# Reshaping a Nanobody Paratope Against a Knr4/Smi1-like Domain

Target, a Knr4/Smi1-like domain-containing protein from Streptomyces: MSIEFETTGPGADAALLAAFEGRTGLRIPVACRQLLHRHNGGELPSNFLDTPTGRDVGVGVTEMLGVDTGDDCDIEVRLRELRGRAPDWFLPLFDAECGNVVGVSVSDSDEGRVYFWDHEREGTGRAVVEVADTLDAFMESLRPVDDWDDEDN

Starting binder, a nanobody (a single antibody variable domain): QVQLVESGGGLVQAGGSLRLSCAASGRLSRSGGMAWFRQAPGKEREFVAAVDFQGKTNYADSVKGRFTISRDNAKNTVFLQMNSLKPEDTAVYYCAADDYYNYDSDEDDYDYWGQGTQVTVSS

Co-folded model of the target and the binder:
């Protein structure tokens, strides 16, 4: 089921995305381009990512980043913050709780595959892990927070 | 659940070559790091080489220019081509892997380990 955004920026047109690619030297994967065209950033209604590898509990995915948003929820802002801290092929796309980031690979060998960057594991060889094969699979895997809280165990 | 099986070890004269292979089975992440470590008798295990899923490599200084690490992602297999072997390369060689993306030299960043294969370099 497609995720509906609770709030969203206007869509990013082709010229905006091309300017981003020119400034950064990165090629935006097709699935990301399509998503940014529909929603240039925004808040997610179903935002709970089930247990990434190496965590006991899930994490909240708080916001989608956009291009040239004018605020901190901006892909280029996050790229600059993560320079030297995340792999060069990691394109940030979502903020998560506690300074964590979800991004996609811009590498030719696995373009569009979705990764979690764990802020608490920064500086180790265990900060980056795959969480979905595709952006669509990632978006479909997110669950509402209230389902998480409805655990009797 | 993840099993790593090394092969290709043996006895070789100094100056010779060997090629080690390590096949991973089970539910190993395709983007995880793969590496070789080695341990000589009475010594601590030491890093040899690592490779990420895109082919980016990291080598111990003692093997640079002589050893080449590579991987076949379709087969979840990592290789170590060892040329110009020296008696000090004699050790048990261990394949290591992890689910996280990395290619670093810290053995604590690898959860899965093979049983090892002996390499002996005679003078």
């Amino acid at each position: 089921m497609s995720i509906e955004f609770e709030t969203t920026g206007p869509g990013a047109d082709a010229a905006l995305l091309a300017a981003f690619e020119g400034r950064t030297g990165l090629r935006i994967p097709v699935a990301c381009r399509q998503l940014l065209h529909r929603h240039n950033g925004g808040e997610l209604p179903s935002n709970f990512l089930d247990t990434p590898t190496g965590r006991d509990v899930g994490v909240g995915v708080t916001e989608m980043l956009g291009v040239d948003t004018g605020d901190d929820c901006d892909i280029e802002v996050r790229l600059r913050e993560l320079r030297g801290r995340a792999p060069d092929w990691f394109l940030p796309l979502f903020d998560a709780e506690c300074g964590n980031v979800v991004g996609v690979s811009v590498s030719d060998s696995d373009e569009g595959r979705v990764y979690f960057w764990d802020h608490e594991r920064e500086g180790t060889g265990r900060a980056v892990v795959e969480v979905a094969d595709t952006l669509d699979a990632f978006m479909e895997s997110l669950r509402p927070v209230d389902d998480w809280d409805d655990e009797d165990n | 659940q993840v099993q790593l099986v090394e092969s290709g070890g043996g006895l070789v004269q100094a100056g010779g070559s060997l090629r080690l292979s390590c096949a991973a089975s089970g539910r190993l992440s395709r983007s995880g790091g793969m590496a070789w470590f080695r341990q000589a008798p009475g010594k601590e295990r030491e890093f040899v080489a690592a490779v990420d899923f895109q082919g980016k490599t990291n080598y111990a200084d003692s093997v640079k220019g002589r050893f080449t690490i590579s991987r076949d992602n379709a087969k979840n297999t990592v290789f170590l081509q060892m040329n110009s072997l020296k008696p000090e390369d004699t050790a048990v060689y261990y394949c290591a892997a992890d689910d996280y993306y990395n290619y670093d030299s810290d053995e604590d960043d690898y959860d899965y380990w093979g049983q090892g294969t002996q390499v002996t370099v005679s003078s």

Every structure and every outcome described here was computed: the binding changes come from how a structure prediction model rated each variant's interface, and nothing was measured. Residues of both chains are numbered sequentially along the sequences shown.

In the starting model, all three of the nanobody's binding loops touched the target. In CDR1, the binder's Arg30 formed a salt bridge with the target's Asp133 but lay close to the like-charged Arg113, while Ser31 hydrogen-bonded to the target's Tyr115 and Glu130. In CDR2, Phe53 and Gln54 both lay against the target's Trp89. CDR3 supplied the rest. Tyr100 rested on the target's Thr53, Arg126 and Val129, and Tyr101 on Pro87, Trp89 and Val128. Asn102 and Asp109 hydrogen-bonded to the backbone of the target's Gly125, and Asp98 and Asp111 formed salt bridges with its Arg126. The target thus offered an aromatic and aliphatic surface bordered by charged residues.

Each variant below was built on the best sequence so far, called the parent sequence, and compared with it.

## 1. Tyr100Leu, Tyr101Met and Asp109Tyr

The interface with the target after Tyr100Leu, Tyr101Met and Asp109Tyr was predicted to be far less stable, so the parent sequence stayed as it was. All three changes fell in CDR3. In the parent, Tyr100 hydrogen-bonded to the backbone of the target's Thr53, Tyr101 packed against Pro87, Trp89 and Val128, and Asp109 hydrogen-bonded to the backbone of Gly125. The variant's binding pose was not predicted reliably, so its new contacts cannot be read. Two aromatic rings and one negative charge were lost from these positions together, which may explain the drop, but the shares cannot be separated.

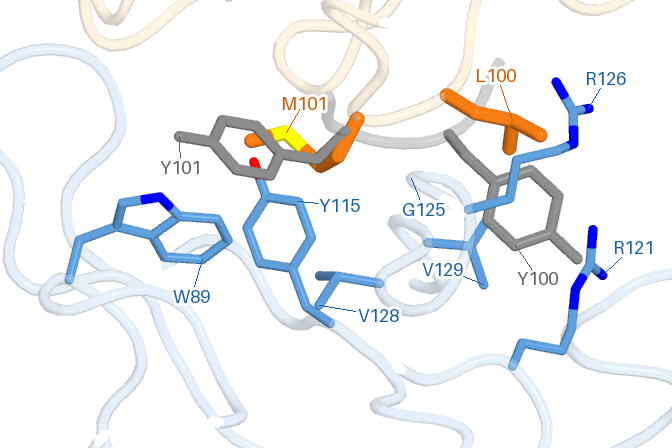
Close-up of Tyr100Leu and Tyr101Met, with the old side chains in gray, the new ones in orange and the target's Trp89, Tyr115, Arg121, Gly125, Arg126, Val128 and Val129 in blue. The close-ups each come from a single predicted structure, whose polar contacts are dashed; the discussion ignores those that don't recur across predictions.

## 2. Tyr100Ser

The Tyr100Ser variant's predicted affinity for the target decreased greatly, and the parent sequence was kept. Here one CDR3 position was tested alone. Tyr100 had covered the target's Thr53, Arg126 and Val129 as well as hydrogen-bonding to the Thr53 backbone. Serine keeps a hydroxyl group but has no ring. The model did not settle on a trustworthy pose for the variant; the likeliest reason for the loss is that serine is too small to replace tyrosine's broad contact surface.

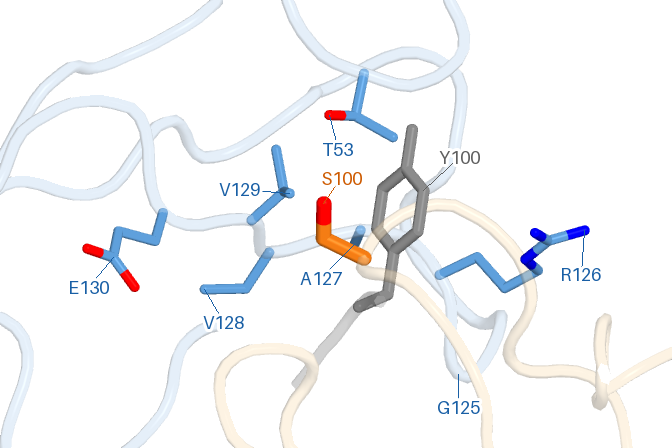
Close-up of Tyr100Ser, laid onto the earlier design's pose, with the target's Thr53, Gly125, Arg126, Ala127, Val128, Val129 and Glu130.

## 3. Arg30Val, Asp98Glu and Tyr101Leu

Against the target, the variant with Arg30Val, Asp98Glu and Tyr101Leu was predicted to be much worse than the parent sequence, which was retained. In CDR1, valine removed the charge that had paired with the target's Asp133. In CDR3, glutamate kept the negative charge that Asp98 had directed at Arg126, but on a longer side chain, and leucine replaced the ring that Tyr101 had laid against Pro87, Trp89 and Val128. No dependable pose was available for comparison. Loss of the Tyr101 ring is a plausible contributor, though the three changes were never separated.

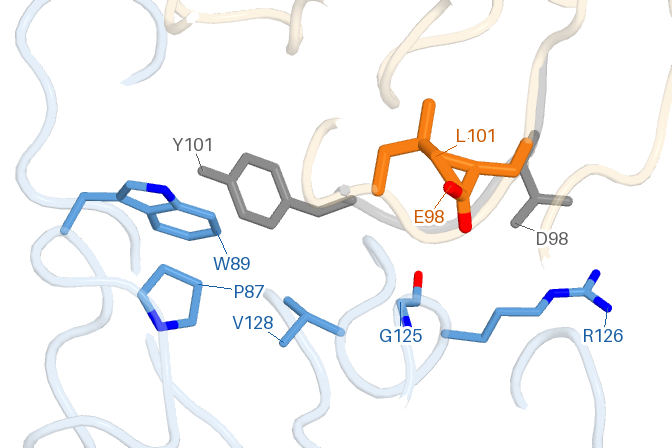
Close-up of Tyr101Leu and Asp98Glu, laid onto the earlier design's pose, with the target's Pro87, Trp89, Gly125, Arg126 and Val128.

## 4. Tyr100Lys

For Tyr100Lys, the prediction was a large reduction in binding, and the parent sequence was unchanged. Lysine is long and flexible, but it carries a positive charge and no aromatic ring. It was placed where the binder's Tyr100 had packed on Thr53, Arg126 and Val129 of the target. The variant's own contacts could not be determined with confidence. A charged chain probably makes a poor substitute for an aromatic one here, especially with the target's positively charged Arg126 close by.

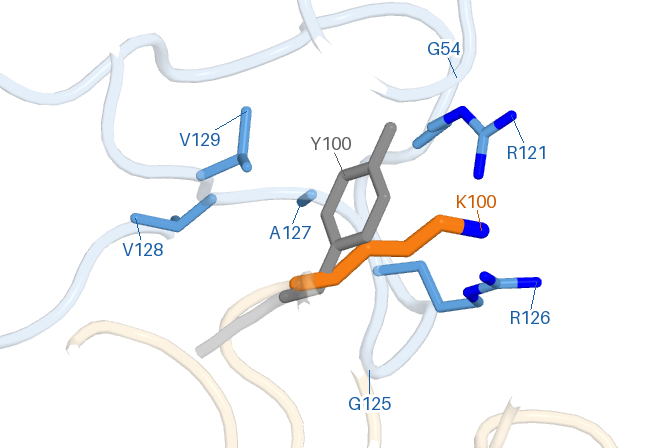
Close-up of Tyr100Lys, laid onto the earlier design's pose, with the target's Gly54, Arg121, Gly125, Arg126, Ala127, Val128 and Val129.

## 5. Ser31Lys

The modelled complex suggested that Ser31Lys loosened binding to the target, by a plain margin rather than a large one. The parent sequence therefore kept its serine. Ser31, in CDR1, was a small residue that hydrogen-bonded to the target's Tyr115 and Glu130 and lay against Tyr115. Lysine might have been expected to attract Glu130, but no reliable pose showed it doing so. Its much greater size may have been hard to accommodate at this close contact.

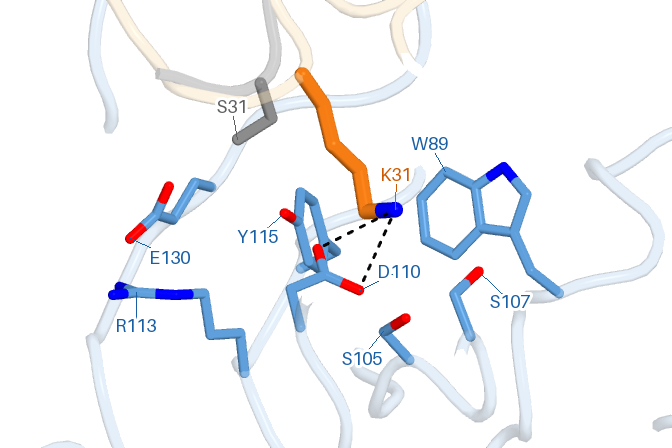
Close-up of Ser31Lys with the target's Trp89, Ser105, Ser107, Asp110, Arg113, Tyr115 and Glu130.

## 6. Tyr100Arg, Asn102Arg and Asp109Ser

The interface after Tyr100Arg, Asn102Arg and Asp109Ser was predicted to be far less stable than before, and the parent sequence was carried on. In the parent, Asn102 and Asp109 both hydrogen-bonded to the backbone of the target's Gly125, beside the packing made by Tyr100. The variant's pose was too uncertain to show what replaced these contacts. Together the changes added two positive charges to CDR3 and removed a negative one, near the target's own Arg126. Charge repulsion is a reasonable inference, although no single change can be blamed.

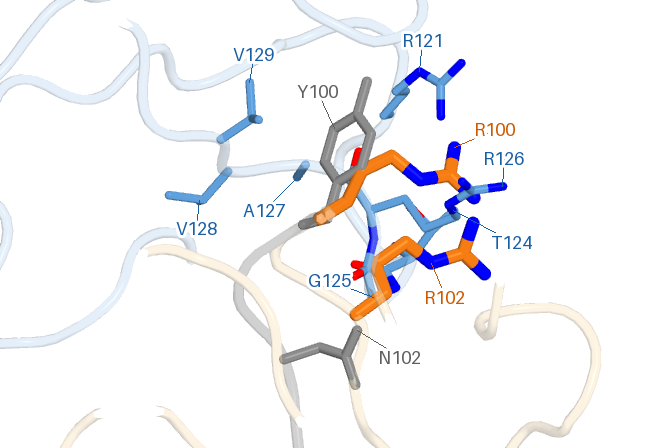
Close-up of Tyr100Arg and Asn102Arg, laid onto the earlier design's pose, with the target's Arg121, Thr124, Gly125, Arg126, Ala127, Val128 and Val129.

## 7. Phe53Gly

The Phe53Gly variant's affinity for the target was predicted to decrease greatly, so the parent sequence kept Phe53. This CDR2 residue had packed on the target's Trp89 and Asp110. Glycine has no side chain with which to cover either, and the variant gave no pose that could be trusted. The result probably reflects the loss of a large aromatic group beside the target's tryptophan.

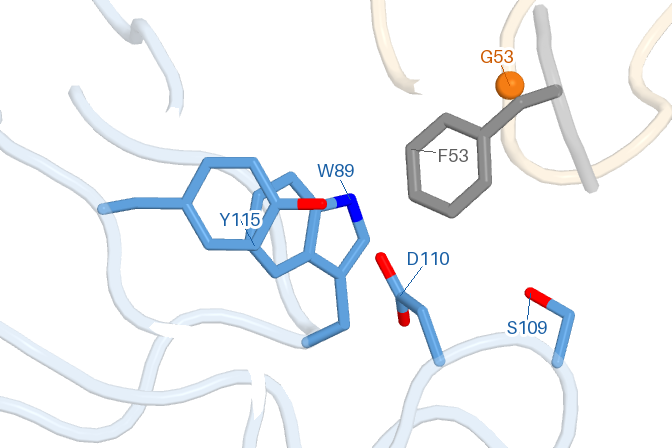
Close-up of Phe53Gly with the target's Trp89, Ser109, Asp110 and Tyr115.

## 8. Asp109Glu

Against the target, Asp109Glu was predicted to be much worse than the parent sequence, which remained in place. The change was chemically conservative: both residues are acidic, and glutamate is only slightly longer. Asp109 had hydrogen-bonded to the backbone of the target's Gly125 and packed on that residue. Whether glutamate kept any of this is unknown, because its pose was not reliably predicted. As the charge was unchanged, the extra length is the likelier source of trouble.

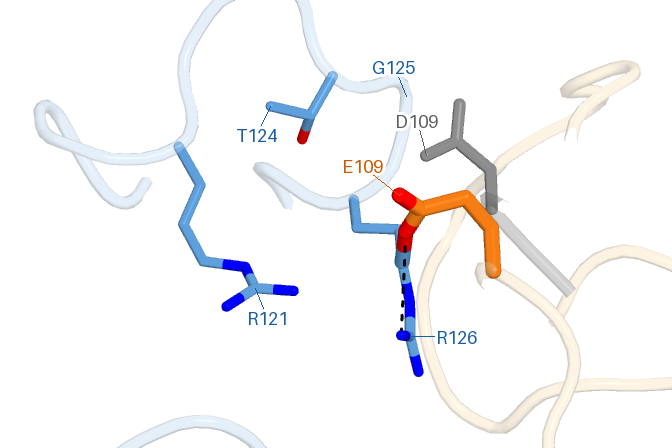
Close-up of Asp109Glu with the target's Arg121, Thr124, Gly125 and Arg126.

## 9. Ser29Asp, Ser31His and Asp104Gln

For Ser29Asp, Ser31His and Asp104Gln together, the prediction was a large reduction in binding, and the parent sequence was retained. Ser29 and Asp104 had lain at the margin, with only slight contact to the target's Glu130 and Gly125 respectively. Ser31 had been the more engaged residue, hydrogen-bonding to Tyr115 and Glu130. The new contacts could not be established. Ser29Asp brought a negative charge towards the target's acidic Glu130, which may have been unfavorable, but the changes cannot be untangled.

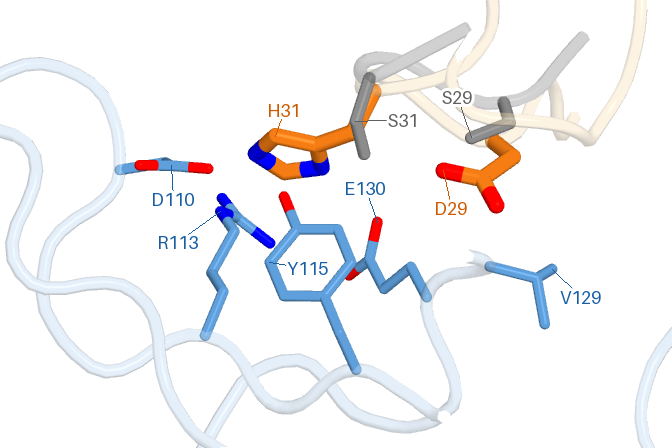
Close-up of Ser31His and Ser29Asp with the target's Asp110, Arg113, Tyr115, Val129 and Glu130.

## 10. Ser31Gly

The modelled complex suggested that Ser31Gly tightened binding to the target, and this variant became the new parent sequence. Glycine gave up the serine's hydrogen bonds and kept only slight contact with the target's Tyr115 and Glu130. Its neighbor changed too: the binder's Arg30 lost its salt bridge with Asp133, but now packed on Arg113 and hydrogen-bonded to Glu130 through its own backbone. A plausible reading is that removing the side chain at position 31 let CDR1 settle differently against the target.

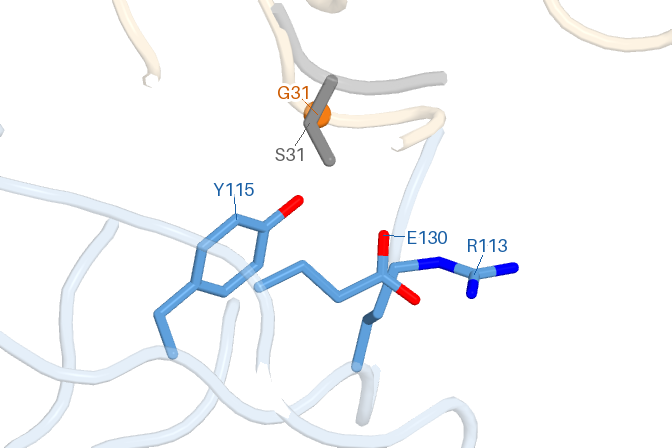
Close-up of Ser31Gly with the target's Arg113, Tyr115 and Glu130.

## 11. Gln54Thr

The interface with the target after Gln54Thr was predicted to be more stable, and the change was carried forward into the parent sequence. In CDR2, Gln54 had packed on the target's Trp89 and Ser107. The shorter threonine kept the contact with Trp89 and gave up the one with Ser107. Nearby, the binder's Phe53 gained packing on the target's Tyr115, while Asp109 in CDR3 no longer packed on Arg126. The smaller side chain may have allowed Phe53 to be better used.

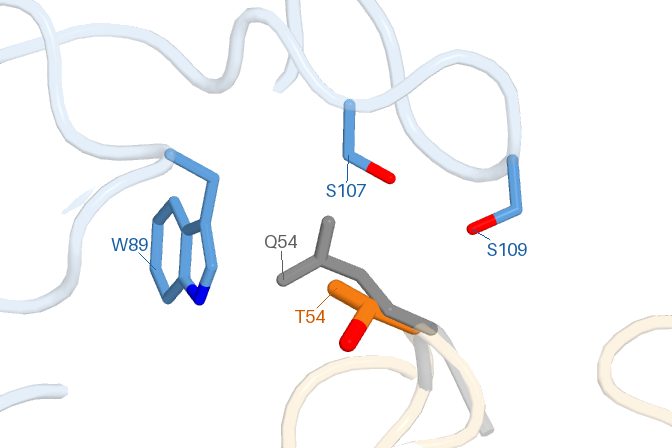
Close-up of Gln54Thr with the target's Trp89, Ser107 and Ser109.

## 12. Arg30Asn

The Arg30Asn variant's affinity for the target was predicted to be about the same, and the parent sequence kept its arginine. Arg30 had packed on the target's Arg113 despite their like charges. Asparagine still packed there, hydrogen-bonded to the target's Asp110 and formed a backbone hydrogen bond to Glu130. Relief from the like charge might have been expected to help, yet these added contacts brought no clear predicted gain.

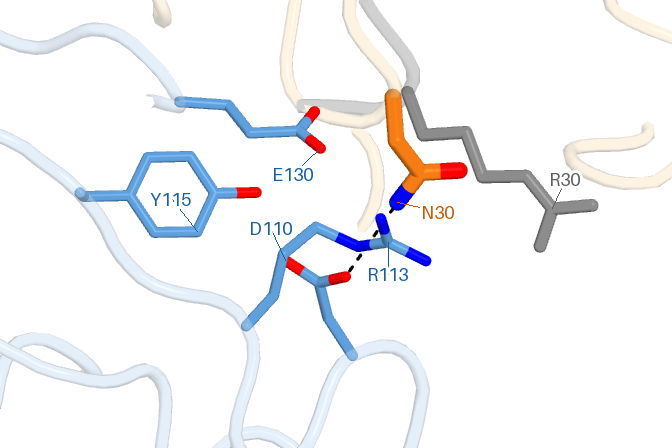
Close-up of Arg30Asn with the target's Asp110, Arg113, Tyr115 and Glu130.

## 13. Ser29Lys

Against the target, Ser29Lys was predicted to be roughly equal to the parent sequence, which was left unaltered. The parent's Ser29, in CDR1, hydrogen-bonded to the target's Glu130. Lysine hydrogen-bonded to the backbone of Glu130 instead and also packed on that residue. One modest contact had in effect been exchanged for another, which fits the unchanged outcome.

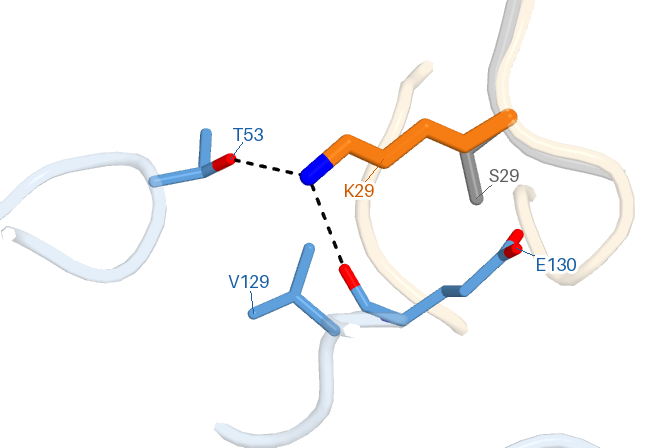
Close-up of Ser29Lys with the target's Thr53, Val129 and Glu130.

## 14. Arg30Lys, Asp104Trp and Asp111Leu

For Arg30Lys, Asp104Trp and Asp111Leu, the prediction was a large reduction in binding, so the parent sequence stood. Lys30 largely preserved the situation in CDR1: it packed on the target's Arg113 with the same like charge nearby, and its backbone hydrogen-bonded to Glu130. CDR3 changed more. Trp104 packed on the target's Gly125, Leu111 gave up Asp111's salt bridge with Arg126, and Asn102 lost its hydrogen bond to the Gly125 backbone. The two bulky hydrophobic replacements may have disturbed CDR3, though the combination leaves their separate effects unknown.

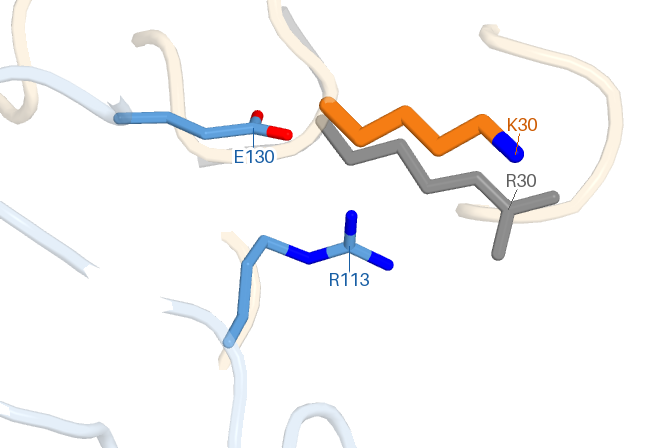
Close-up of Arg30Lys with the target's Arg113 and Glu130.

## 15. Arg30His, Asp98Ser and Asp111Ala

The modelled complex suggested that Arg30His, Asp98Ser and Asp111Ala together tightened binding to the target, and all three entered the parent sequence. His30 hydrogen-bonded to the target's Asp110 and Arg113, packed on both, and made a backbone hydrogen bond to Glu130. In CDR3, Ser98 and Ala111 made no lasting contact with the target, so two salt bridges with Arg126 disappeared. The binder's Asp109 formed a salt bridge with that arginine instead, while Tyr100 lost a hydrogen bond to Arg121. Histidine's richer contacts may have helped, but the gain belongs to the set.

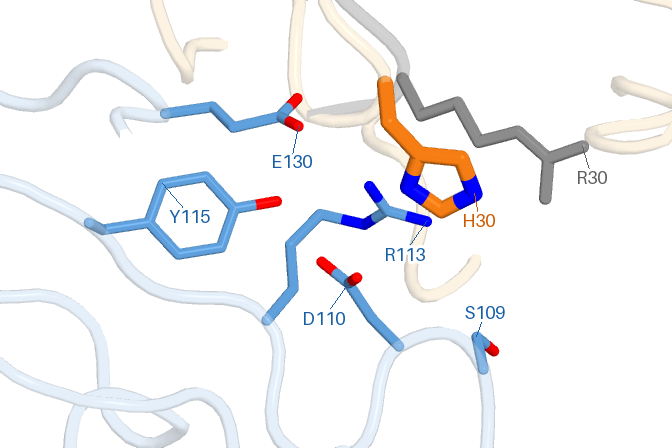
Close-up of Arg30His with the target's Ser109, Asp110, Arg113, Tyr115 and Glu130.

## 16. Asp99Asn

The interface with the target after Asp99Asn was predicted to be far less stable, and the parent sequence kept its aspartate. Asp99, in CDR3, had only slight contact with the target's Thr53 and Val129; asparagine had equally slight contact with Val129 and Glu130. The change removed a negative charge at nearly constant size. The recorded contacts do not explain so large an effect.

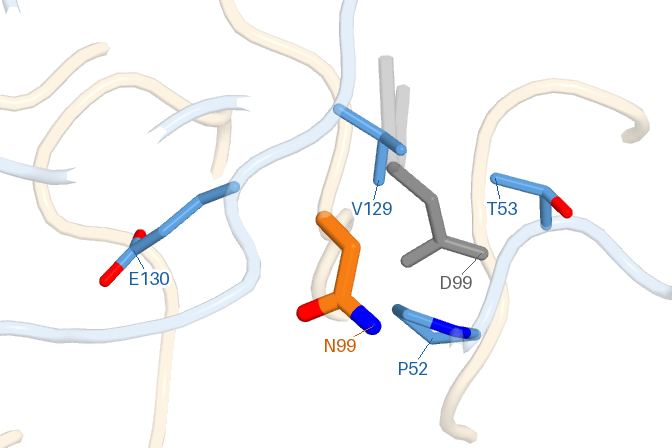
Close-up of Asp99Asn with the target's Pro52, Thr53, Val129 and Glu130.

## 17. Thr54Asp

The Thr54Asp variant's affinity for the target was predicted to decrease greatly, and the parent sequence retained threonine. Asp54 gained hydrogen bonds to the target's Ser107 and Ser109 but gave up the packing on Trp89. Other binder contacts went as well: Phe53 no longer packed on Trp89, Lys56 lost its salt bridge with Asp88, and His30 lost its backbone hydrogen bond to Glu130. Asp109 regained packing on Arg126. The new polar contacts probably did not repay the lost coverage of Trp89.

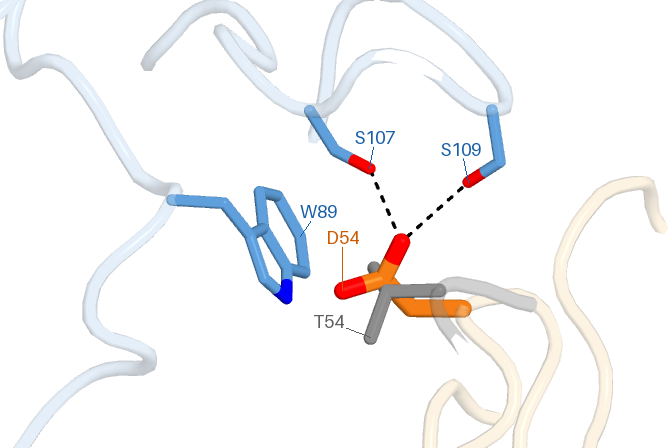
Close-up of Thr54Asp with the target's Trp89, Ser107 and Ser109.

## 18. Thr54Gly

Against the target, Thr54Gly was predicted to be much worse than the parent sequence, which again kept Thr54. Glycine removed the side chain that had packed on the target's Trp89. No confident picture of the variant's interface emerged, but the loss of that small contact surface is a plausible cause.

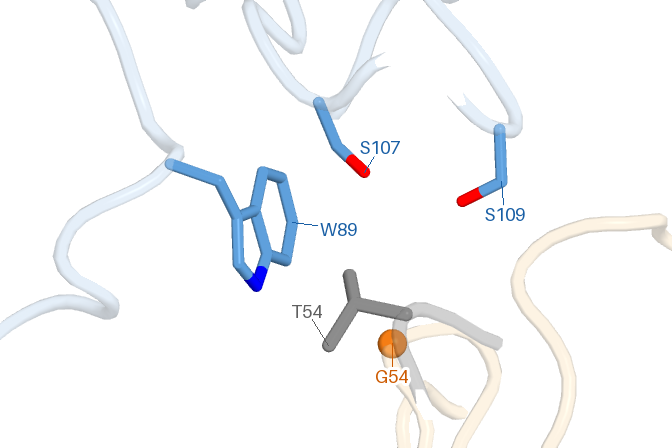
Close-up of Thr54Gly with the target's Trp89, Ser107 and Ser109.

## The final design

The best sequence was the parent left standing after the last variant. It carried Arg30His, Ser31Gly, Gln54Thr, Asp98Ser and Asp111Ala, and its binding was predicted to be far better than that of the starting nanobody.

Final binder: QVQLVESGGGLVQAGGSLRLSCAASGRLSHGGGMAWFRQAPGKEREFVAAVDFTGKTNYADSVKGRFTISRDNAKNTVFLQMNSLKPEDTAVYYCAASDYYNYDSDEDDYAYWGQGTQVTVSS

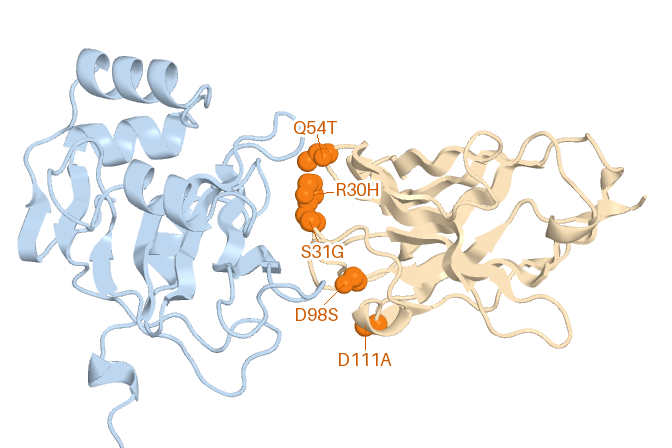
The whole final complex, with the target in pale blue, the binder in pale orange and the side chains that differ from the start shown as orange spheres.

## What this target wants from a binder

The predictions favored an aromatic core. At position 100, tyrosine packed on the target's Thr53, Arg126 and Val129, and serine and lysine each failed alone; leucine and arginine failed in combinations. Tyr101, which covered Pro87, Trp89 and Val128, is also best kept, with less certainty because its replacements were tested only alongside other changes. Phe53 should remain large and aromatic beside Trp89; glycine was the only alternative tried.

Around that core, fit mattered. Position 54 favored threonine, a small side chain that still covered Trp89, over glutamine, aspartate or glycine. Position 31 favored glycine over serine, and lysine was worse than serine; histidine appeared only in a failed combination. Position 30 was more tolerant: asparagine matched arginine, and histidine belonged to a successful set, although its own contribution was not isolated. Position 29 accepted serine or lysine equally well.

In CDR3, Asp109 is worth preserving exactly, since even glutamate was predicted to be much worse. Asn102 made a similar hydrogen bond to the backbone of Gly125, but was changed only in company. Asp99 should also stay, for reasons the contacts do not reveal. By contrast, the salt bridges from Asp98 and Asp111 to Arg126 proved dispensable when both were removed together with Arg30His.

The predictions therefore advise against stripping aromatic rings from the core, placing a negative charge at position 54, or adding bulk at position 31. They also caution against counting contacts alone: Ser31Gly lost hydrogen bonds and was predicted to improve binding, while Thr54Asp gained them and was predicted to weaken it.